# Substitutions in an antibody Fv against ribosomal protein bS16

The target was bacterial small ribosomal subunit protein bS16.

Target sequence: MSVRIRLSRLGRKKSPVYRIVVADSRCPRDGRFLDIVGAYSPRDNDQVTFKTEKLESWLQKGAMPTDTVARLIRKAKP

Starting Fv, numbered sequentially along each chain: VH: QVQLVQSGAEVKKPGASVKVSCKAFGYTLTTHAIHWVRQAPGQGLEWVGWIIPIRGLTNYAQKFQGRVTMTRDTSISTAYMELSRLRSDDTAVYYCARLELKKRALDIWGQGTMVTVSS VL: DIQMTQSPSSVSASVGDRVTIACRASESVSNRLNWYQQRPGKAPQLLIYAASNLQSGVPSRFSGSGSGTDFTLTINSLQPEDFATYYCQQSYSVQVTFGGGTKLEIK

Here is the predicted structure of the unmutated complex.
């Protein structure tokens, strides 16, 4: 069983905003989430925020970020 | 007792690379992030980056992006930091330190590894 | 990056004195501020975490306070072993930053 950290699209808007979620890799994209660890707004200057304590806890447990989320983690500044 | 033990001092010429090791004792390496912090002579502490050993995920300070590589070998409970294209201002003591997540603090530090870069 | 500014950069004091060291963050770090002590020639050691919690084995003459952007380390009744350099460090962000340090010297 693999736990992933991925984007989840919020709503059906023409200006998408994403949650950054922790999910079982076997679940559908819009299925169950284990946790929410951040938000990403590509149209708002590519702004990303993380719930840092939650994010690090899941990473230390072996959750695997997708390539997109890994890029966001590297680019995130306070 | 929990401790981090680092490899010995290194003397390098400009342009070379150095790889510092950090061996964990008394706990399982994969349960905690390892941070690397350096200190040039007479200067303050400078964060280099972290590695989360379970999956090897890394995050580096922008200053070191492209020159630093952090790895680990979980079979020998050891984390590594490699710094390439060394220059004289890389002369520093390099520390590894363990992040205790419940405290969000670096609770255990290695003894430090002096890296001297000189012609 | 969250910038951490310590003041003063150095302080001279006598055994028995009370010393206060300040740390200011460029933006709020909530209570995610740690203090480290570094004795000459030694690795840093964790002193205080989450602004005000003493690490195990740290004497009660040390205390920390503050939240948001302004933090203080206080040492009551200085002892000879307290002459060291002190660093604050924010752990609010994924990327960590340290203050510039405060060197505490014997007067």
């Amino acid at each position: 069983m693999s736990v992933r950290i991925r984007l989840s699209r919020l709503g059906r808007k023409k200006s998408p905003v994403y949650r950054i979620v922790v999910a079982d890799s076997r679940c559908p994209r819009d299925g169950r989430f284990l946790d929410i660890v951040g938000a990403y707004s590509p149209r708002d200057n590519d702004q990303v925020t993380f719930k840092t304590e939650k994010l690090e806890s899941w990473l230390q447990k072996g959750a695997m970020p997708t390539d997109t989320v890994a890029r966001l983690i590297r680019k995130a500044k306070p | 007792q929990v401790q981090l033990v680092q490899s010995g001092a290194e003397v390098k010429k400009p342009g070379a690379s150095v790889k510092v090791s950090c061996k964990a004792f008394g706990y399982t390496l994969t349960t905690h992030a390892i941070h690397w912090v350096r200190q040039a002579p007479g200067q303050g502490l400078e964060w280099v980056g972290w590695i989360i050993p379970i999956r090897g995920l890394t995050n580096y300070a922008q200053k070191f992006q492209g020159r630093v590589t952090m790895t680990r070998d979980t079979s020998i409970s050891t984390a590594y930091m490699e710094l390439s294209r060394l220059r004289s201002d890389d002369t520093a003591v390099y520390y590894c330190a363990r992040l205790e997540l419940k405290k969000r603090a670096l609770d255990i530090w290695g003894q430090g590894t002096m890296v001297t870069v000189s012609s | 990056d969250i910038q951490m500014t310590q003041s003063p950069s150095s302080v001279s004091a006598s055994v028995g004195d009370r010393v206060t060291i300040a740390c200011r963050a460029s933006e709020s770090v909530s209570n995610r501020l740690n203090w480290y002590q570094q004795r000459p020639g030694k690795a840093p050691q964790l002193l205080i975490y989450a602004a005000s919690n003493l690490q195990s084995g740290v004497p009660s003459r040390f205390s920390g306070s503050g939240s948001g952007t302004d933090f203080t380390l206080t040492i009551n009744s200085l002892q000879p072993e307290d002459f060291a350099t002190y660093y604050c460090q924010q752990s609010y962000s994924v990327q960590v930053t340290f203050g510039g340090g405060t060197k505490l010297e014997i007067k």

All structures and outcomes here came from comparing computed models of the complex, and none was measured.

## Heavy L99K

The heavy L99K variant was built from the starting Fv and was predicted to be the stronger binder. Heavy L99, in CDR-H3, had only grazed target E56 and Q60. Lysine formed a salt bridge with target E56, so the gain probably came from giving that carboxylate a positive partner in place of a nonpolar neighbor. This variant became the parent sequence.

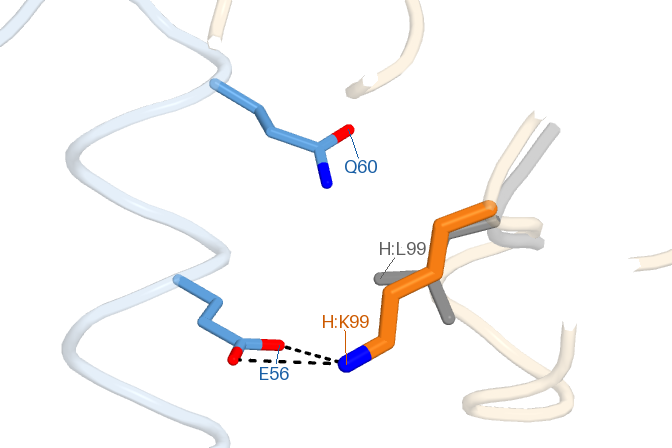
Heavy L99K beside target E56 and Q60, with the old side chain in gray, the new one in orange and target residues in blue. These views use one predicted model apiece and draw its polar contacts as dashes; only those that persist from model to model count as bonds in the text.

## Heavy T58Q

Heavy T58Q made the Fv bind worse in the prediction. In CDR-H2, both the threonine and the longer glutamine made only marginal contact with target R74, so the contacts did not explain the loss. The parent sequence kept heavy T58.

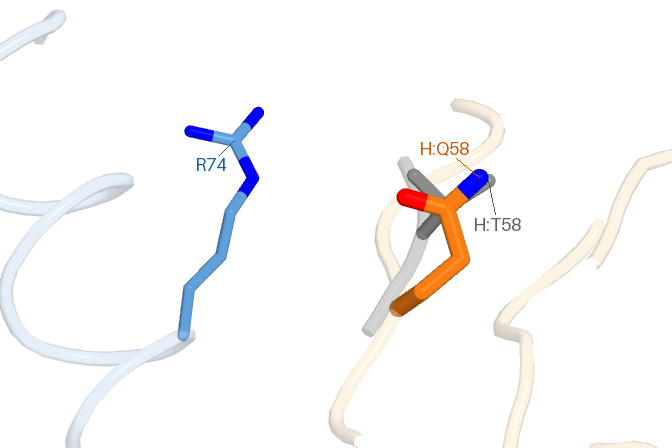
Heavy T58Q next to target R74.

## Heavy R55Y and heavy L57M

The predicted effect of heavy R55Y with heavy L57M on binding was strongly negative. Heavy R55 had hydrogen-bonded to the backbone of target G62 and rested against target G62 and M64, while heavy L57 lay against target L59 and P65.

The variant could not be placed reliably on the target, leaving its contacts unknown. A rigid tyrosine ring may have fitted poorly where arginine had reached the backbone, but either CDR-H2 substitution could have been responsible. Neither was kept.

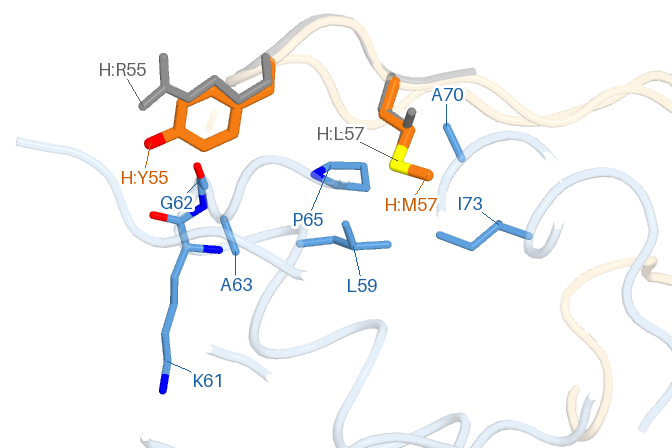
Heavy R55Y and L57M laid onto the parent's pose, near target L59, G62, A63, P65 and I73.

## Heavy A33H and heavy N59I

The variant with heavy A33H and heavy N59I was a weaker predicted binder than the parent sequence. In CDR-H1, histidine made a hydrogen bond to target Q60, which alanine had hardly reached. In CDR-H2, isoleucine leaned on target I73 but could not replace asparagine's hydrogen bond to that residue's backbone.

The neighbors shifted too. The heavy T30 backbone gained a hydrogen bond to target Q60, heavy W50 moved from target I73 to E56, and heavy I54 and L57 lost contact with target G62 and P65, respectively. The CDR-H2 losses may have outweighed the new bonds. Both substitutions were dropped.

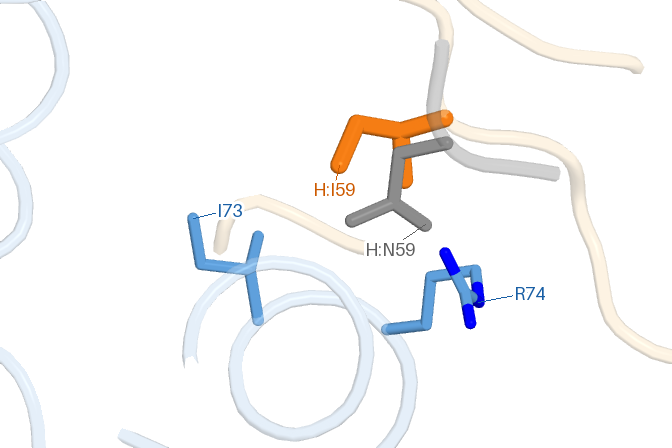
Heavy N59I beside target I73 and R74.

## Heavy R55N and heavy L57F

Heavy R55N and heavy L57F together improved predicted binding. Asparagine preserved arginine's contacts with target G62 and M64, and its compact amide hydrogen-bonded to the backbone of target A63 as well as G62. Where leucine had reached only target L59 and P65, phenylalanine also covered M64, A70, I73 and R74, a mostly nonpolar patch well suited to a broad ring.

Heavy I54 moved from target G62 to K61, and the heavy T58 backbone gained a hydrogen bond to target R74, while heavy W50 and N59 lost their interactions with target I73. Either substitution could have contributed to the gain, and both entered the parent sequence alongside heavy K99.

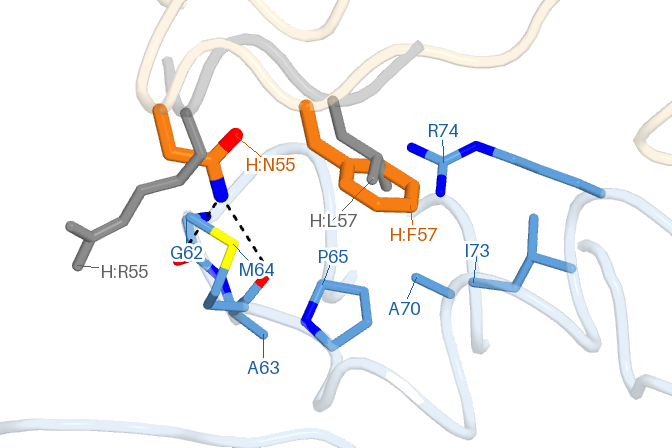
Heavy L57F and R55N among target G62, A63, M64, P65, A70, I73 and R74.

## Light R32I

The effect of light R32I on predicted binding was roughly neutral. Light R32, in CDR-L1, had formed a salt bridge with target E53, whereas isoleucine found no consistent partner. The bridge between heavy R104 and target E56 also disappeared. Those ion pairs apparently added little, as can happen when water competes for charged groups. The parent sequence retained light R32.

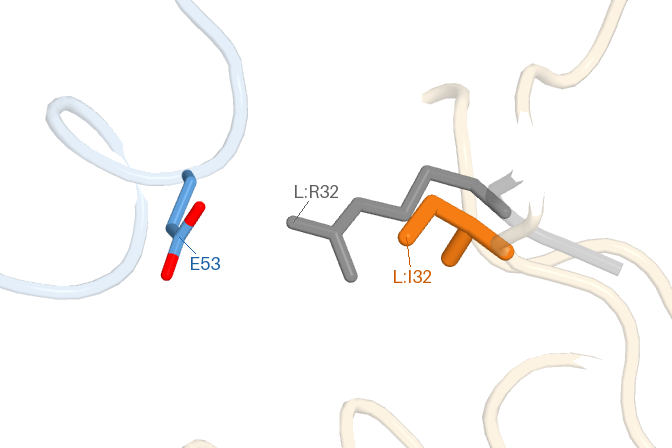
Light R32I next to target E53.

## Heavy T31Q and heavy F57L

The variant carrying heavy T31Q and heavy F57L was modelled as a much weaker binder. Glutamine in CDR-H1 only brushed target Q60, as threonine had. Leucine kept target L59 and P65 but gave up the ring's contacts with M64, A70, I73 and R74.

Hydrogen bonds from heavy N55 to target G62 and from heavy T58 to target R74 were lost. Heavy I54 slid back from target K61 to G62, and heavy N59 regained its bond to the target I73 backbone. Reduced nonpolar coverage was a plausible cause, although a cost from heavy T31Q could not be excluded. Neither was carried forward.

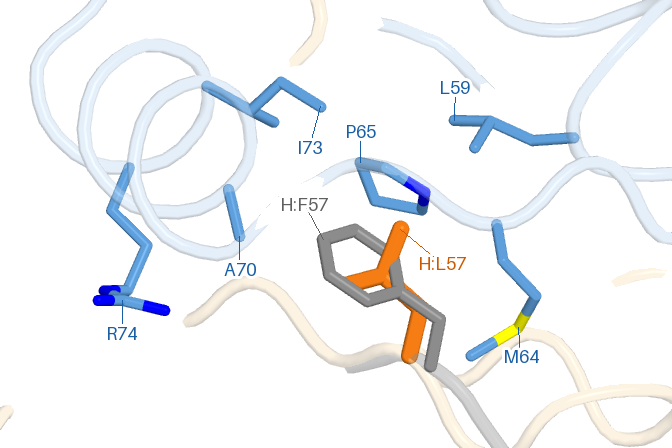
Heavy F57L against target L59, M64, P65, A70, I73 and R74.

## Heavy F57L and heavy R104N

Combining heavy F57L with heavy R104N made predicted binding worse. Leucine again reached only target L59 and P65, and the heavy T58 backbone lost its bond to target R74. In CDR-H3, heavy R104 had lain against target E53 and paired with E56, while the shorter, neutral asparagine scarcely reached E56. This variant alone could not separate lost packing from lost charge. The parent sequence stayed unchanged.

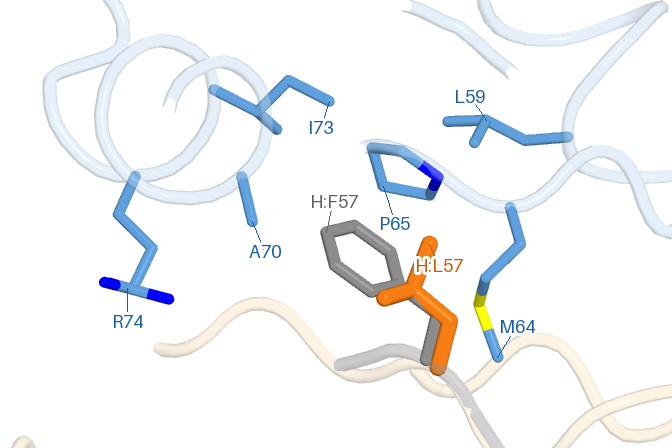
Heavy F57L with target L59, M64, P65, A70, I73 and R74 around it.

## Heavy R104N

On its own, heavy R104N had an essentially neutral effect on computed binding. Asparagine hydrogen-bonded to target E53, replacing arginine's contact there and its salt bridge with target E56. The arginine therefore looked dispensable, perhaps because heavy K99 already paired with that glutamate. This also pointed to heavy F57L as the main cost in the previous variant. With no gain, the parent sequence kept heavy R104.

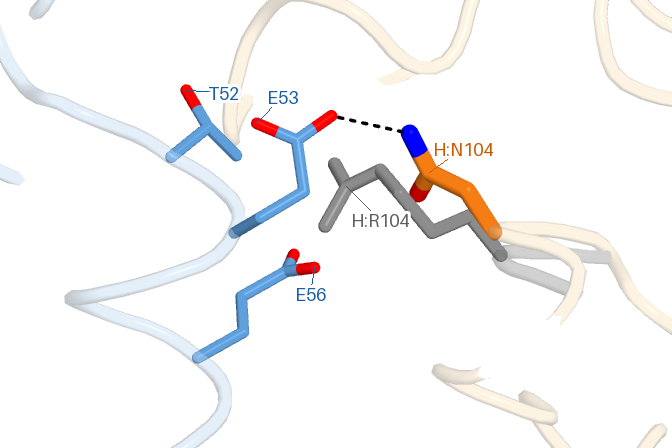
Heavy R104N near target T52, E53 and E56.

## Heavy F57L and heavy K99L

The heavy F57L and heavy K99L variant was predicted to bind far more weakly than the parent sequence. Both positions returned to their starting leucines. Heavy L57 covered only target L59 and P65, and heavy L99 traded the salt bridge with target E56 for glancing contact with E56 and Q60. The large drop probably reflected weakening a nonpolar and a charged interaction at once. Both reversions were discarded.

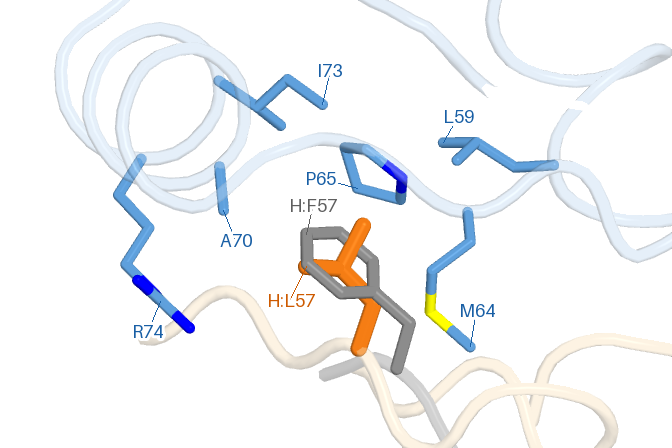
Heavy F57L facing target L59, M64, P65, A70, I73 and R74.

## Heavy F57D and light S93M

Heavy F57D with light S93M made the Fv bind far worse in the model, and the pose changed. Aspartate left phenylalanine's nonpolar patch and formed a salt bridge with target K61. In CDR-L3, light S93 had skimmed target T52, whereas methionine lay against target M1 and S2.

Burying a carboxylate among nonpolar side chains is costly, which may have driven the rearrangement, though the methionine's part was not isolated. The new contacts belonged to a different pose and did not compensate. Neither substitution was kept.

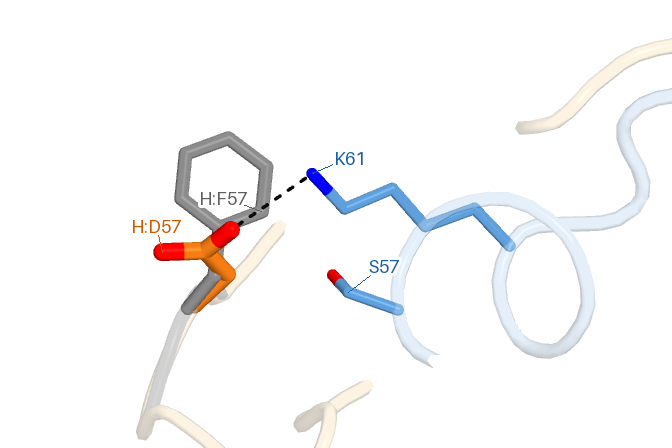
Heavy F57D near target S57 and K61, with the old binder laid onto the new pose.

## Heavy N55L and heavy L101S

The computed effect of heavy N55L plus heavy L101S on binding was strongly negative. Leucine lacked the amide that had bonded to the backbone of target G62 and A63. Serine removed most of a CDR-H3 side chain that had rested on target E56, S57 and Q60. Either loss could have mattered, but no trustworthy pose emerged to show the new contacts. The parent sequence was retained.

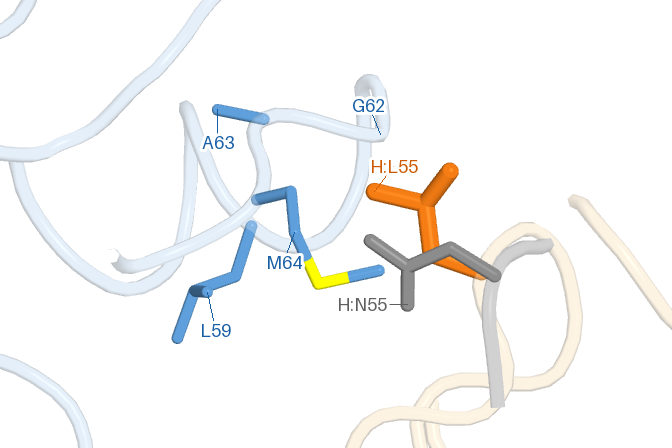
Heavy N55L laid onto the parent's pose, beside target L59, G62, A63 and M64.

## Heavy K99R and light R32K

The variant with heavy K99R and light R32K was predicted to bind about as well as the parent sequence. Both substitutions preserved positive charge. Heavy R99 bridged to target E56 and also lay against it, while light K32 maintained the bridge to target E53. Heavy F57 lost contact with target R74. Either basic residue seemed acceptable at heavy position 99, at least in this pairing, but neither substitution was adopted.

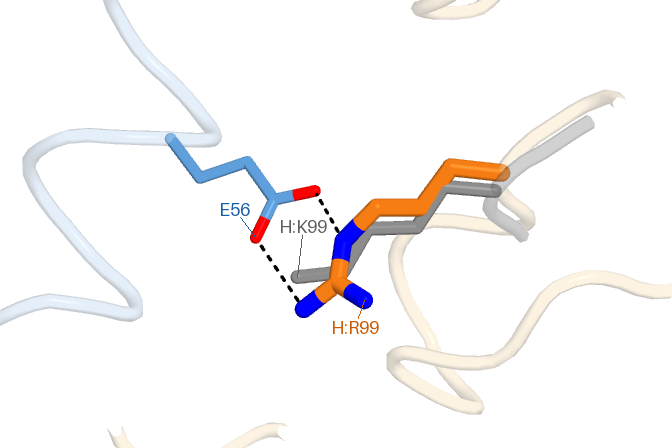
Heavy K99R next to target E56.

## Heavy N55E and light V94Y

Heavy N55E and light V94Y made predicted binding much worse. Glutamate stayed against target G62 and M64 but lost the backbone hydrogen bonds to G62 and A63. In CDR-L3, tyrosine settled against target T52, L55, E56 and I73, which valine had only grazed, and hydrogen-bonded to E56. Heavy I54 gained contact with target G62, and light I2 lost target P78.

A charged glutamate cannot donate hydrogen bonds to backbone carbonyls, which offered one explanation. The bulky tyrosine might also have carried a cost despite its added contacts. Both were rejected.

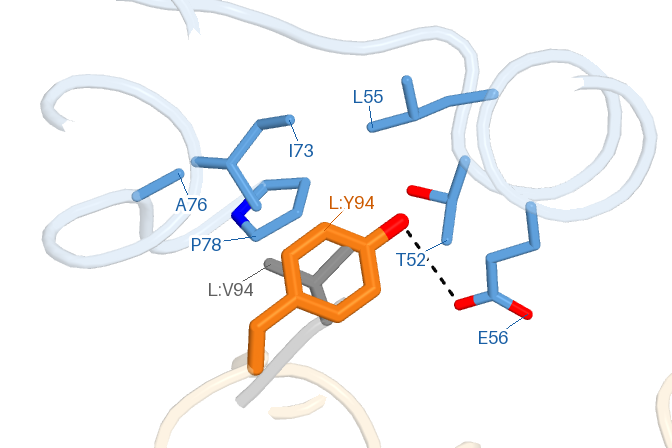
Light V94Y among target T52, L55, E56, I73, A76 and P78.

## Heavy F57L and light Y92F

The effect of heavy F57L with light Y92F on modelled binding was negative. In CDR-L3, light F92 kept tyrosine's contact with target P78 and its hydrogen bond to target T52, which used the antibody backbone and needed no hydroxyl. Heavy L57 again retreated to target L59 and P65, and heavy T58 lost its bond to target R74. The heavy substitution was thus the likelier cause. The parent sequence stood.

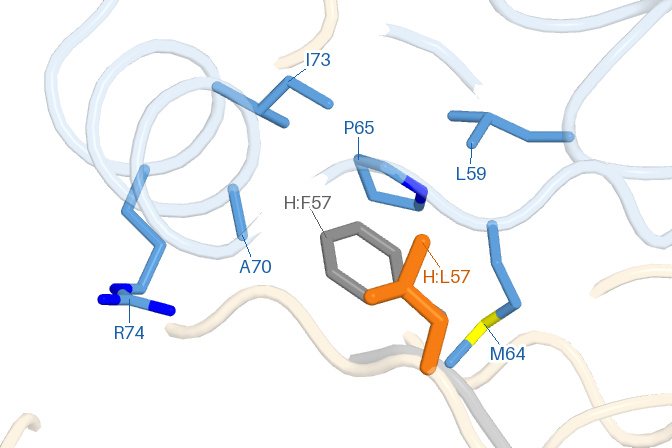
Heavy F57L alongside target L59, M64, P65, A70, I73 and R74.

## Heavy K99L

The heavy K99L variant, built from the parent sequence, was the weaker predicted binder. The salt bridge with target E56 gave way to faint contact with target E56 and Q60. This single reversion suggested that the positive charge still mattered after CDR-H2 had changed, so heavy K99 stayed.

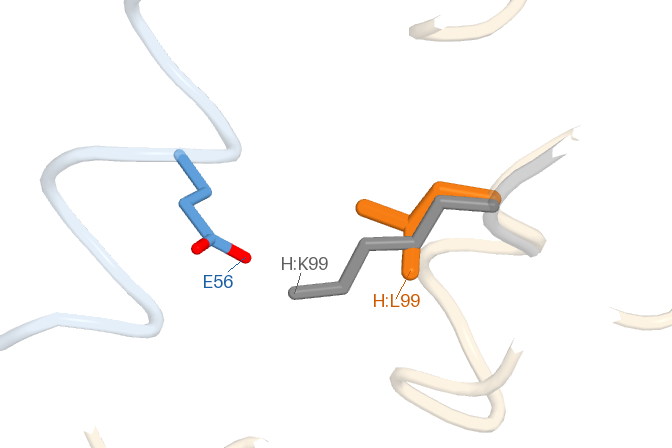
Heavy K99L beside target E56.

## Heavy K103L and light Q95N

Heavy K103L with light Q95N made the Fv bind better in the prediction. Neither residue at heavy position 103, in CDR-H3, touched the target consistently. In CDR-L3, glutamine had hydrogen-bonded to the backbone of target R74, whereas the shorter asparagine bonded to the backbone of target I73 and A76. Light V94 gained contact with target E56, while heavy F57 and T58 let go of target R74.

The new backbone bonds were the most visible explanation, but an indirect contribution from heavy K103L remained possible. Both substitutions were kept.

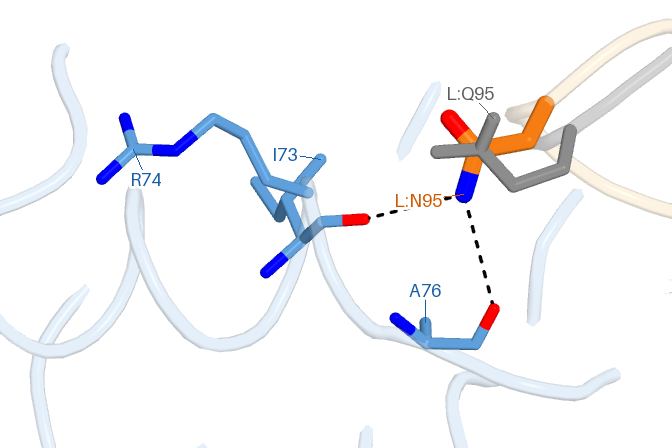
Light Q95N near target I73, R74 and A76.

## Heavy R55N, L57F, L99K and K103L with light Q95N

The best design overall combined these substitutions. It was predicted to bind far better than the starting Fv, with a confidently modelled interface.

Final sequence: VH: QVQLVQSGAEVKKPGASVKVSCKAFGYTLTTHAIHWVRQAPGQGLEWVGWIIPINGFTNYAQKFQGRVTMTRDTSISTAYMELSRLRSDDTAVYYCARKELKLRALDIWGQGTMVTVSS VL: DIQMTQSPSSVSASVGDRVTIACRASESVSNRLNWYQQRPGKAPQLLIYAASNLQSGVPSRFSGSGSGTDFTLTINSLQPEDFATYYCQQSYSVNVTFGGGTKLEIK

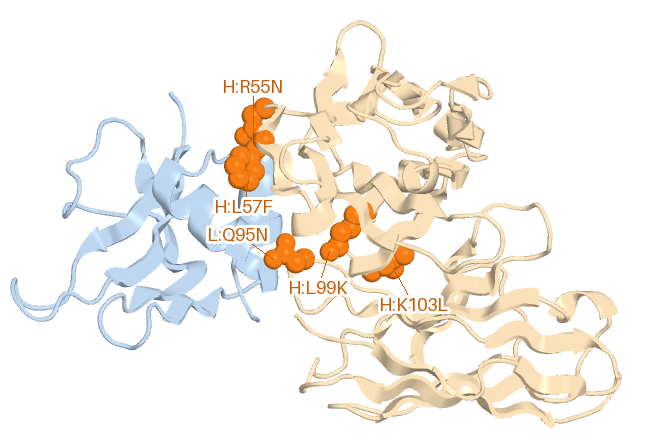
The whole final complex, with the target in pale blue, the Fv in pale orange and side chains that differ from the start as orange spheres.

## What the predictions favored against bS16

The clearest preferences were for a broad aromatic side chain at heavy position 57, where phenylalanine covered target L59, M64, P65, A70 and I73, and a positive charge at heavy position 99, facing target E56. The salt bridges from light R32 and heavy R104 could each be given up with little predicted change.

The predictions also favored short amides beside the target's backbone: heavy N55 at target G62 and A63, and light N95 at target I73 and A76. Each arrived with another substitution, so their individual value was less certain. Heavy L101 against target E56 and Q60, and light Y92 against target P78, supplied further packing.

The changes to avoid were a smaller or acidic residue in place of heavy F57, leucine at heavy position 99, and glutamine at heavy position 58. Tyrosine, leucine and glutamate at heavy position 55 were also suspect, though each was seen only in a pair. Added contacts elsewhere did not rescue predicted binding in variants that gave up the heavy F57 ring or the heavy N55 amide.